# Side-chain substitutions in an antibody Fv against a Streptococcus suis MucBP domain-containing protein

The target sequence, from a MucBP domain-containing protein of Streptococcus suis, was: AHAPENGVVKEGEQTITYEYKEKVETPVVKTGSVVARYVIEGTEDEIADDKSVKPTDTPVDEPYGDTPPATITKDGKTYELVRTRTNEGDAPSNGTVVEGEQTITYEYKEKVETPV

The starting Fv was: VH: DVQLQESGPSLVKPSQTLSLTCSVTGDSIKIGFLSWIRKFPGNRLEYMGYVTNDGDTLYNPSLKSRISITRDTSKNQYYLDLNSVTTEDTATYYCANYFLGYWGQGTLVTVSA VL: DIVLTQSPATLSVTPGNSVSLSCRASQSVNKYLHWYQQKSHESPRLLIKAASTLESGIPSRFSGSGSGTDFTLSINSVETEDFGMYFCQQSLNALFTFGGGTKLEIK

Predicted complex (target, then binder):
Amino acid sequence: AHAPENGVVKEGEQTITYEYKEKVETPVVKTGSVVARYVIEGTEDEIADDKSVKPTDTPVDEPYGDTPPATITKDGKTYELVRTRTNEGDAPSNGTVVEGEQTITYEYKEKVETPV
Amino acid sequence: DVQLQESGPSLVKPSQTLSLTCSVTGDSIKIGFLSWIRKFPGNRLEYMGYVTNDGDTLYNPSLKSRISITRDTSKNQYYLDLNSVTTEDTATYYCANYFLGYWGQGTLVTVSA
Amino acid sequence: DIVLTQSPATLSVTPGNSVSLSCRASQSVNKYLHWYQQKSHESPRLLIKAASTLESGIPSRFSGSGSGTDFTLSINSVETEDFGMYFCQQSLNALFTFGGGTKLEIK
Repeated sequence: AHAPENGVVKEGEQTITYEYKEKVETPVVKTGSVVARYVIEGTEDEIADDKSVKPTDTPVDEPYGDTPPATITKDGKTYELVRTRTNEGDAPSNGTVVEGEQTITYEYKEKVETPV
Repeated sequence: DVQLQESGPSLVKPSQTLSLTCSVTGDSIKIGFLSWIRKFPGNRLEYMGYVTNDGDTLYNPSLKSRISITRDTSKNQYYLDLNSVTTEDTATYYCANYFLGYWGQGTLVTVSA
Repeated sequence: DIVLTQSPATLSVTPGNSVSLSCRASQSVNKYLHWYQQKSHESPRLLIKAASTLESGIPSRFSGSGSGTDFTLSINSVETEDFGMYFCQQSLNALFTFGGGTKLEIK
């Protein structure tokens, strides 16, 4: 790992733990953030404003968890949650903060009403 | 390290509320969110929900109308209340930290008339 | 909900032999899949986090592999203390779910 004795946590690894102890010198606290966004399945088209799950300056290794809405209404249409996206670089809905901004991407599809 | 221990009654009658306490000792910062999990006869595990440091909760939708998870920050204690129990709620109940790396010993709760 | 399907339900093995346990997810969970051991009358014990990262204090004969939907827990040269239940669990979604378990028993 990159300089683990000085508290550096590898990007994108949920498995890097807080293994170092406070050093004699004033340690630099590494921080990150977690944002959730809501897109139409298979696109980058957002259907709601981003949500701050963990704000800027959140210490690394702080746990986070987020529950997306089951449905979103936009422009008169109802969208249903399909999945938490797992593309390279996407964050899980539950994890720990790593350095930098992590983005959870929730995918939705338009609900097609079935007439009685 | 951190230690978790469940306590509460081992026998509850149907229609009553099952109430359990999770006591946390040691490095409580490592808990993060506090989770409740139960194991049914036949070895099926069910995640029941969590409570955050700020008191926000997530509940398993199958339990949402019956479950309450709360905390007392001054005592480092966490509580599970499950209302209107039936025999199908008989299980071993565990508390655990957010990553499910630290678990309590578990407490068997039998729901029986 | 993300359903995790473990196979086989029961695995009989002679100590010293190696085994592989399977966990399949109903949709991709990327690497956010974790493995637990539970022996009789004990609490679950985290073995592997994030598909392949060995938890501190776990013997190196345990290893994990896979990503997406197909995951494997391998035990190289099973020891007598390894018999018990093994569960997978996903943390991609807010509602964690567990697999149905694999019982590892002496042959």

Residues are numbered sequentially along each chain, not by an antibody scheme. Binder residues carry the prefix VH or VL, and all others belong to the target. Every structure and binding outcome here was computed, and none was measured.

The site combined strands and loops. On one side, VH Phe33 and VH Tyr98 rested against the strand residues Pro63 and Tyr64. On the other, CDR-L1 and CDR-L3 met Thr84, Thr86, Pro92 and Ser93. Both chains reached Asn94. Each variant was built on the running best, initially the starting Fv.

1. Following VL N93D and VL A94H, the complex showed greatly improved predicted binding. VL Asp93 kept the hydrogen bonds to Thr84 and Asn94. VL His94 moved its backbone hydrogen bond from Ser93 to Asn94 and lay against Thr67 and Pro68. This added packing plausibly helped, although the new negative charge may also have mattered. Both substitutions were carried forward.

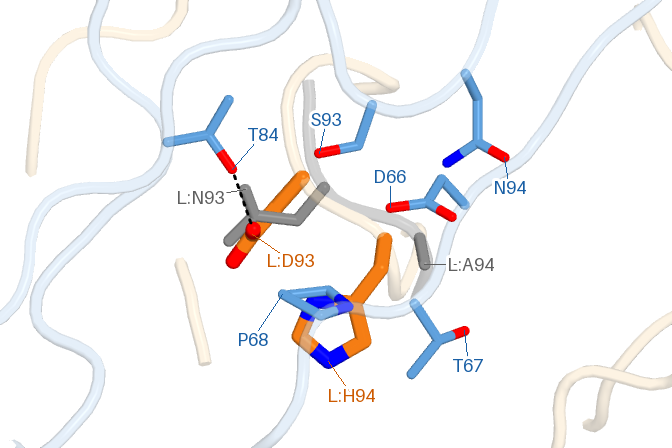
VL A94H and VL N93D (old side chains gray, new orange) are shown with target Thr67, Pro68, Thr84 and Asn94 (blue). Dashes in these pictures mark polar contacts in a single prediction; only those that persist from model to model count as bonds in the text.

2. Owing to VL Y32F and VL H94A, the modelled complex weakened sharply. VL Phe32 still covered Pro92, but VL Ala94 lost Pro68, and VH Tyr98 lost Gly95. A methyl group probably could not fill the space the imidazole ring had occupied.

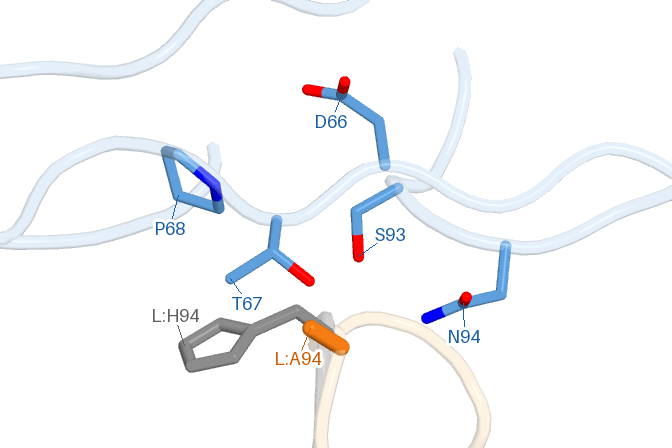
VL H94A is shown with target Thr67, Pro68, Ser93 and Asn94.

3. The complex between the target and the VL S28L, VL Y32H variant was predicted to be far less tight than that of the running best. VL Leu28 touched Thr86 but lacked serine's hydroxyl for hydrogen bonding. However, VL Asn30 gained a bond to the Thr86 backbone and VL His32 still met Pro92, so the contacts did not explain so large a loss.

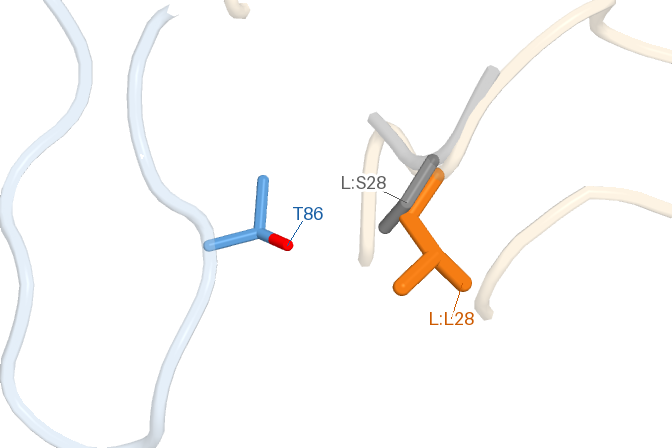
VL S28L is shown with target Thr86.

4. With VH F33G, VH Y98S and VL F96V introduced, the predicted affinity fell. VH Gly33 made no lasting contact and VH Ser98 only grazed Pro63, while VL Val96 stayed against Asn94. The Fv shifted, losing side-chain hydrogen bonds to Thr84 and Thr86. Removing both VH rings probably deprived it of support along the Pro63 strand.

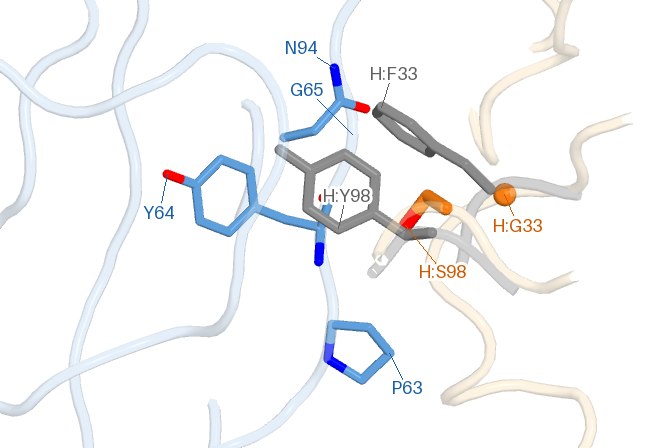
VH Y98S and VH F33G are shown with target Pro63 to Gly65, the old binder overlaid on the new pose.

5. Versus the running best, the variant with VL S28P, VL D93S and VL H94T was predicted to bind far worse. It could not be placed reliably on the target, so its contacts were unknown. The replaced residues had held Thr86, Thr84 and the Thr67–Pro68 loop.

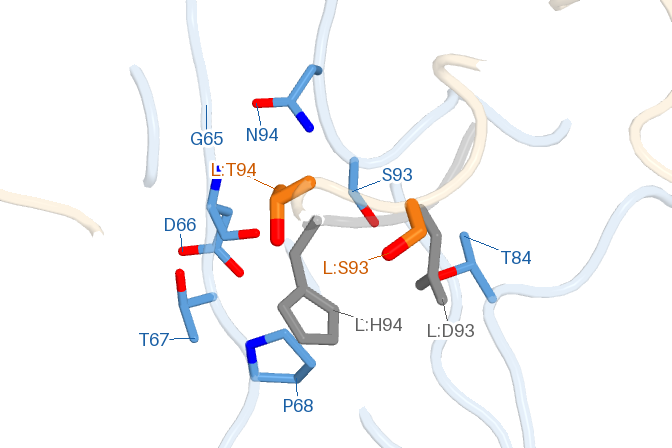
VL H94T and VL D93S are overlaid on the earlier pose near target Thr67, Pro68 and Thr84.

6. Grafting VH F33V, VL N30H and VL H94V onto the running best greatly loosened its predicted grip. No dependable binding geometry emerged. The original residues had packed at separate places, around Tyr64, Thr86 and Pro68, so no single substitution could be blamed.

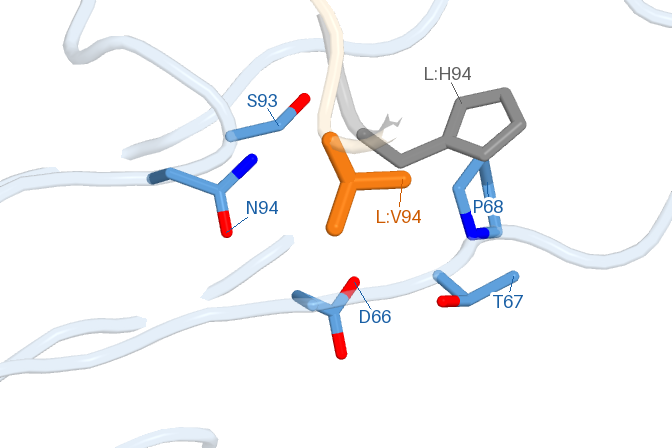
VL H94V is overlaid on the earlier pose near target Thr67, Pro68 and Asn94.

7. Following VH Y50R and VL Y32S, the complex showed improved computed binding. VH Tyr50 had hydrogen-bonded to Asn94, whereas the long, flexible arginine bonded to Thr67, which VH Leu58 now also touched. VL Ser32 only brushed Pro92, and VL Asn30 gained a bond to the Thr86 backbone. Closer engagement of Thr67 may have outweighed the lost ring packing. Both substitutions were kept.

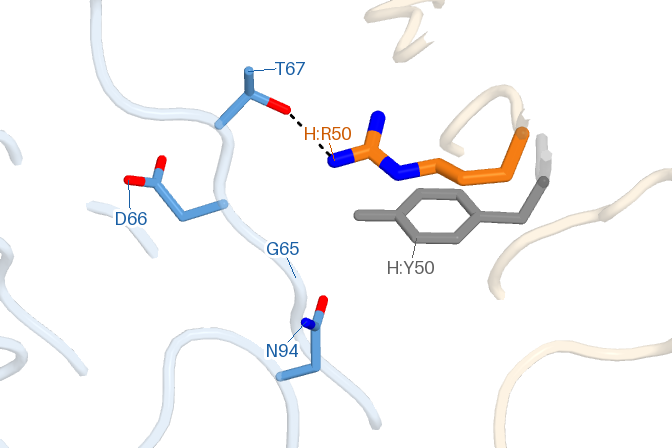
VH Y50R is shown with target Gly65, Asp66, Thr67 and Asn94.

8. Owing to VH F33W, VH R50K and VL D93E, the complex was predicted to weaken severely. Each substitution preserved chemical class, yet the Fv had no trustworthy placement. Altered side-chain reach may have disturbed the bonds to Thr67 or Thr84, but this remained conjecture.

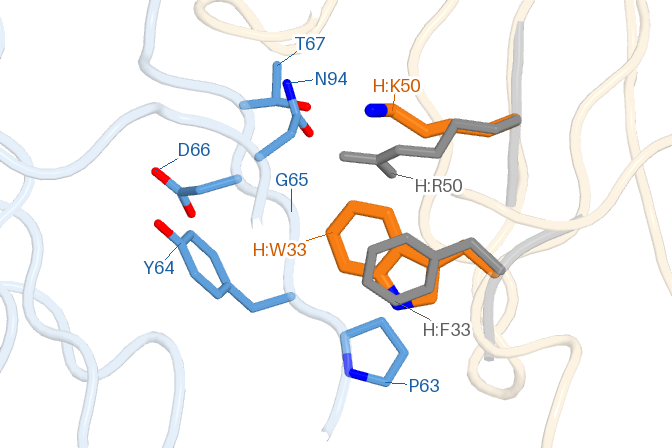
VH F33W and VH R50K are overlaid on the earlier pose near target Pro63 to Thr67.

9. The complex of the target with the VH F33M, VH F99V, VL S91H variant was modelled as much less tight than the running best. VH Met33 preserved the packing on Tyr64 and Gly65, and VL His91 bonded to the Asn94 backbone. VH Val99, however, gave up Pro63, Asn94 and Gly95, and VH Arg50 lost its bond to Thr67. These losses were the likeliest causes.

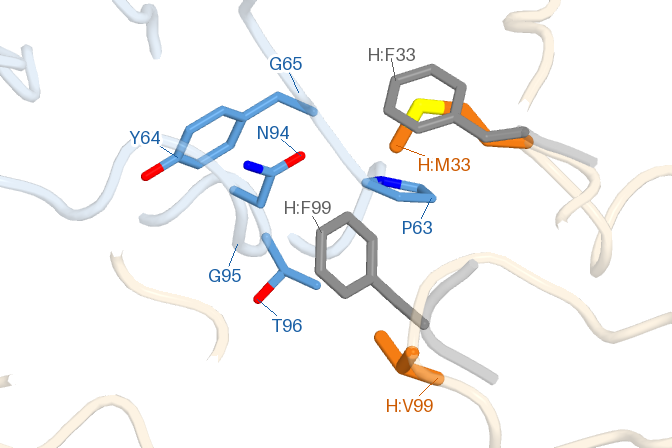
VH F33M and VH F99V are shown with target Pro63 to Gly65 and Asn94 to Thr96.

10. With VH F33P and VL L92R introduced, the expected affinity fell steeply. VH Pro33 met Pro63 in place of Tyr64 and Gly65. VL Arg92 bonded to the backbones of Arg85 and Asp90, but lost leucine's packing on Thr84 and its main-chain bonds to Ser93. The new polar contacts apparently did not compensate.

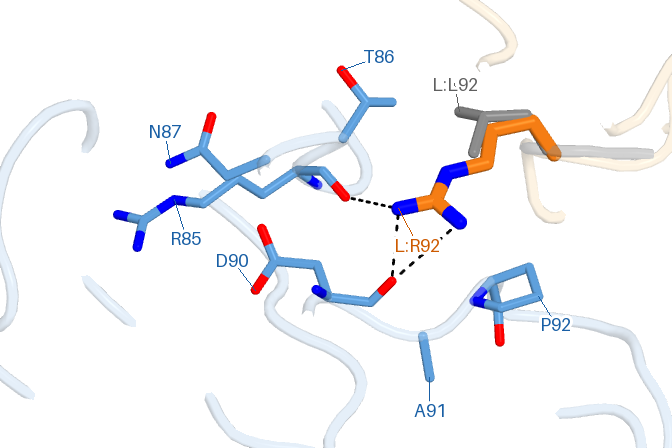
VL L92R is shown with target Arg85, Thr86, Asp90 and Pro92, the old binder overlaid on the new pose.

11. Versus the running best, the combination of VL S28G, VL L92Y and VL F96V was predicted to bind better. VL Tyr92 retained leucine's contacts, added packing on Arg85 and Ala91, and hydrogen-bonded to both their backbones. A ring tipped with a hydroxyl can both fill a loop and satisfy its main chain. Since VL Gly28 and VL Val96 scarcely reached Thr86 and Asn94, tyrosine was the probable, though untested, source of the gain. All three were carried forward.

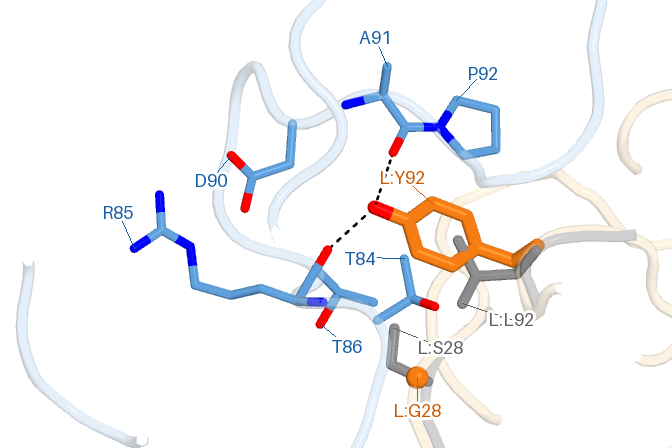
VL L92Y and VL S28G are shown with target Thr84 to Thr86 and Asp90 to Pro92.

12. Grafting VH F33Q, VL Y92R and VL H94F onto the running best loosened its modelled grip considerably. VH Gln33 left Pro63 and Tyr64. VL Arg92 bonded to the loop backbone but no longer packed against Thr84, Arg85 or Ala91. VL Phe94 kept Pro68 and added Leu81, seemingly too little to offset the missing rings.

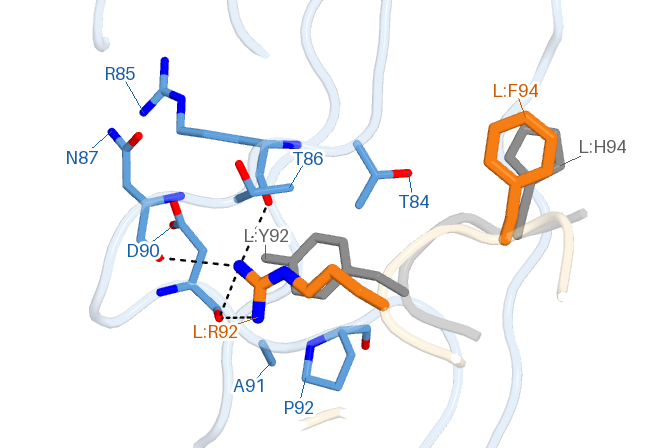
VL Y92R and VL H94F are shown with target Thr84 to Asn87 and Asp90 to Pro92.

13. Following the reversions VL Y92L and VL D93N, the complex showed badly impaired predicted binding. VL Asn93 made the same bonds as aspartate, whereas VL Leu92 lost Arg85 and Ala91. This supported a central role for tyrosine without excluding an effect of charge.

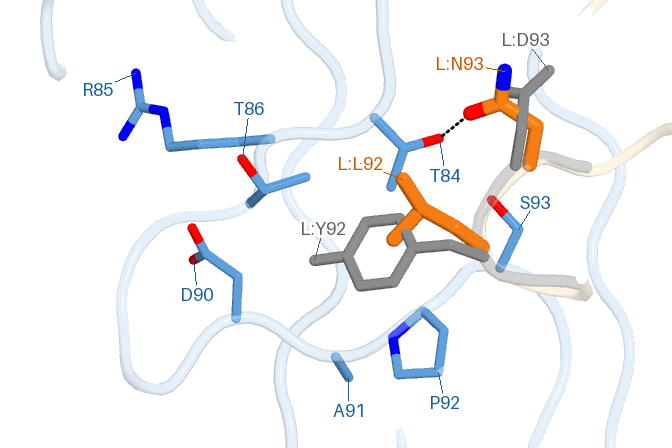
VL Y92L and VL D93N are shown with target Thr84, Arg85, Ala91 and Ser93.

14. Owing to VL S91T and VL Y92L, the computed complex weakened greatly, and its arrangement was too uncertain to interpret. Leucine could not supply tyrosine's hydroxyl, and a branched threonine may have strained the backbone that had bonded to Asn94.

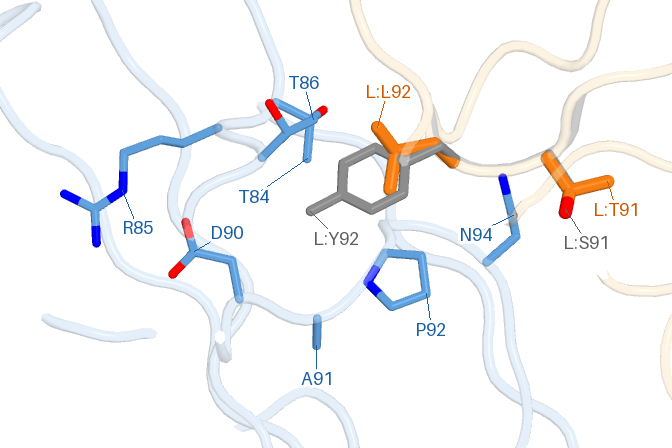
VL Y92L and VL S91T are overlaid on the earlier pose near target Arg85, Ala91 and Asn94.

15. The complex between the target and the VH F33W, VH T57I variant was predicted to be about as tight as the running best. VH Trp33 kept Pro63 and Tyr64 and added Gly65. VH Ile57 retained the hydrogen bond to Thr67, which used the binder's main chain and so needed no hydroxyl. Neither substitution was kept.

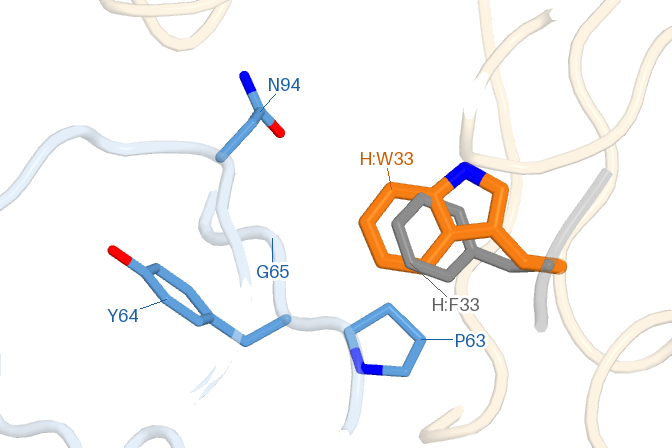
VH F33W is shown with target Pro63, Tyr64, Gly65 and Asn94.

16. With VH Y98W, VL Y92S and VL H94L introduced, the predicted affinity dropped sharply. VH Trp98 exchanged Pro63 and Thr96 for Asn94, while VL Leu94 stayed on Pro68. VL Ser92 hardly reached Thr84 and Thr86, and its neighbours lost hydrogen bonds to Asn94 and Thr84. A hydroxyl without the ring was probably too short to anchor CDR-L3.

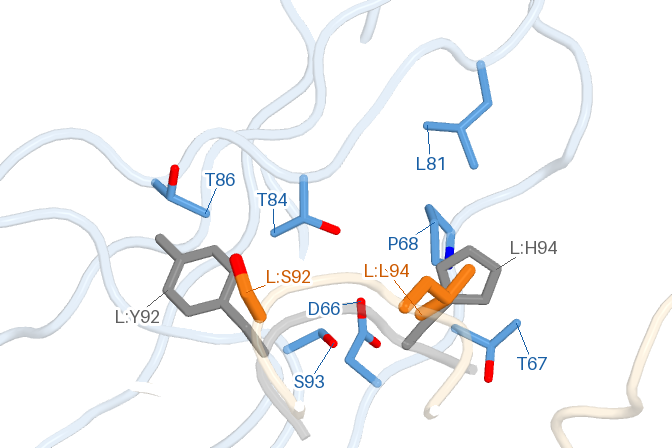
VL Y92S and VL H94L are shown with target Thr67, Pro68, Thr84 and Thr86.

17. Versus the running best, VH R50N with VH T57S was expected to bind worse. VH Arg50 had by now only skimmed the target, and the shorter asparagine made no consistent contact. VH Ser57 lost the backbone bond to Thr67, and VL Tyr92 its bond to Ala91. A weaker hold on both loops may have accounted for the decline.

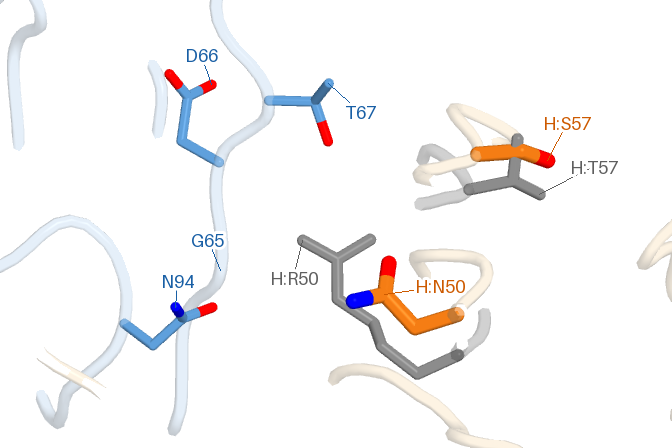
VH R50N and VH T57S are shown with target Gly65, Asp66, Thr67 and Asn94.

18. Grafting VH F33W and VL S91A onto the running best loosened its predicted grip. Tryptophan packed as in variant 15, and VL Ala91 kept the backbone bond to Asn94, but VL Tyr92 lost its bond to target Ala91. Because tryptophan had been tolerated in that variant, VL Ser91 may have helped to position the tyrosine.

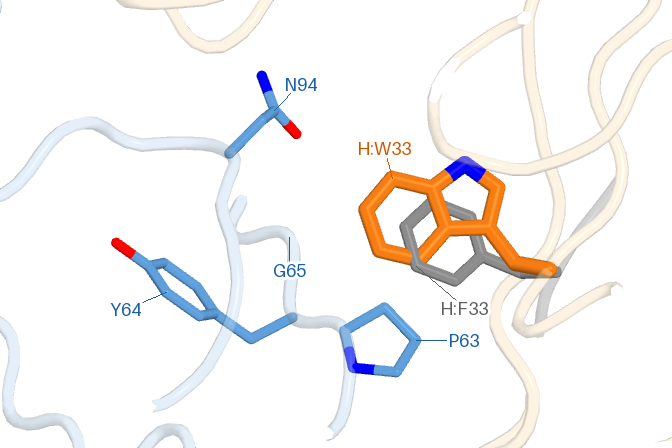
VH F33W is shown beside target Pro63 to Gly65 and Asn94.

Variant 11 was the best design overall, with a confidently modelled interface and far better predicted binding than the start. It carried VH Y50R and the VL substitutions S28G, Y32S, L92Y, N93D, A94H and F96V.

Its sequence was: VH: DVQLQESGPSLVKPSQTLSLTCSVTGDSIKIGFLSWIRKFPGNRLEYMGRVTNDGDTLYNPSLKSRISITRDTSKNQYYLDLNSVTTEDTATYYCANYFLGYWGQGTLVTVSA VL: DIVLTQSPATLSVTPGNSVSLSCRASQGVNKSLHWYQQKSHESPRLLIKAASTLESGIPSRFSGSGSGTDFTLSINSVETEDFGMYFCQQSYDHLVTFGGGTKLEIK

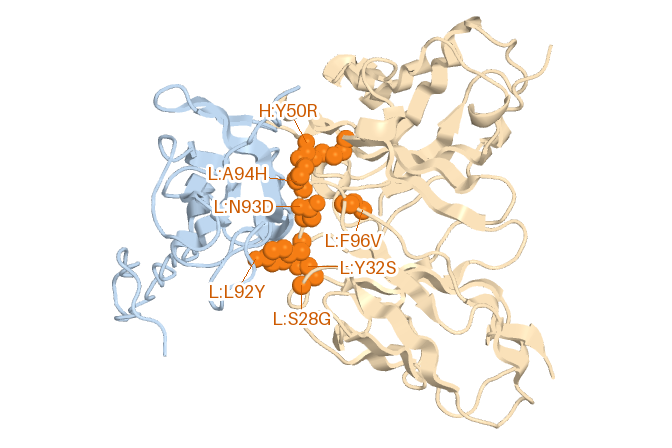
The final complex is shown with the target pale blue, the binder pale orange and the substituted side chains as orange spheres.

The predictions favored an interface centred on CDR-L3, with its backbone hydrogen-bonded to Ser93 and Asn94. They preferred VL Tyr92 across the Arg85–Pro92 loop, VL Ser91 beside it, VL Asp93 bonded to Thr84 and VL His94 against Pro68. Support came from aromatic rings at VH 33 and VH 98 near Pro63, a long VH Arg50, bonds from VH Asp56 and the VH 57 backbone to Thr67, and a salt bridge from VH Asp54 to target Lys54. Small side chains were accommodated at VL 28, VL 32 and VL 96.

The predictions disfavored replacing VL Tyr92 with leucine, arginine or serine, altering its neighbours at VL 91, VL 93 and VL 94, or stripping the VH rings from the Pro63 strand. Because every variant combined substitutions, each preference for a single position remained an inference.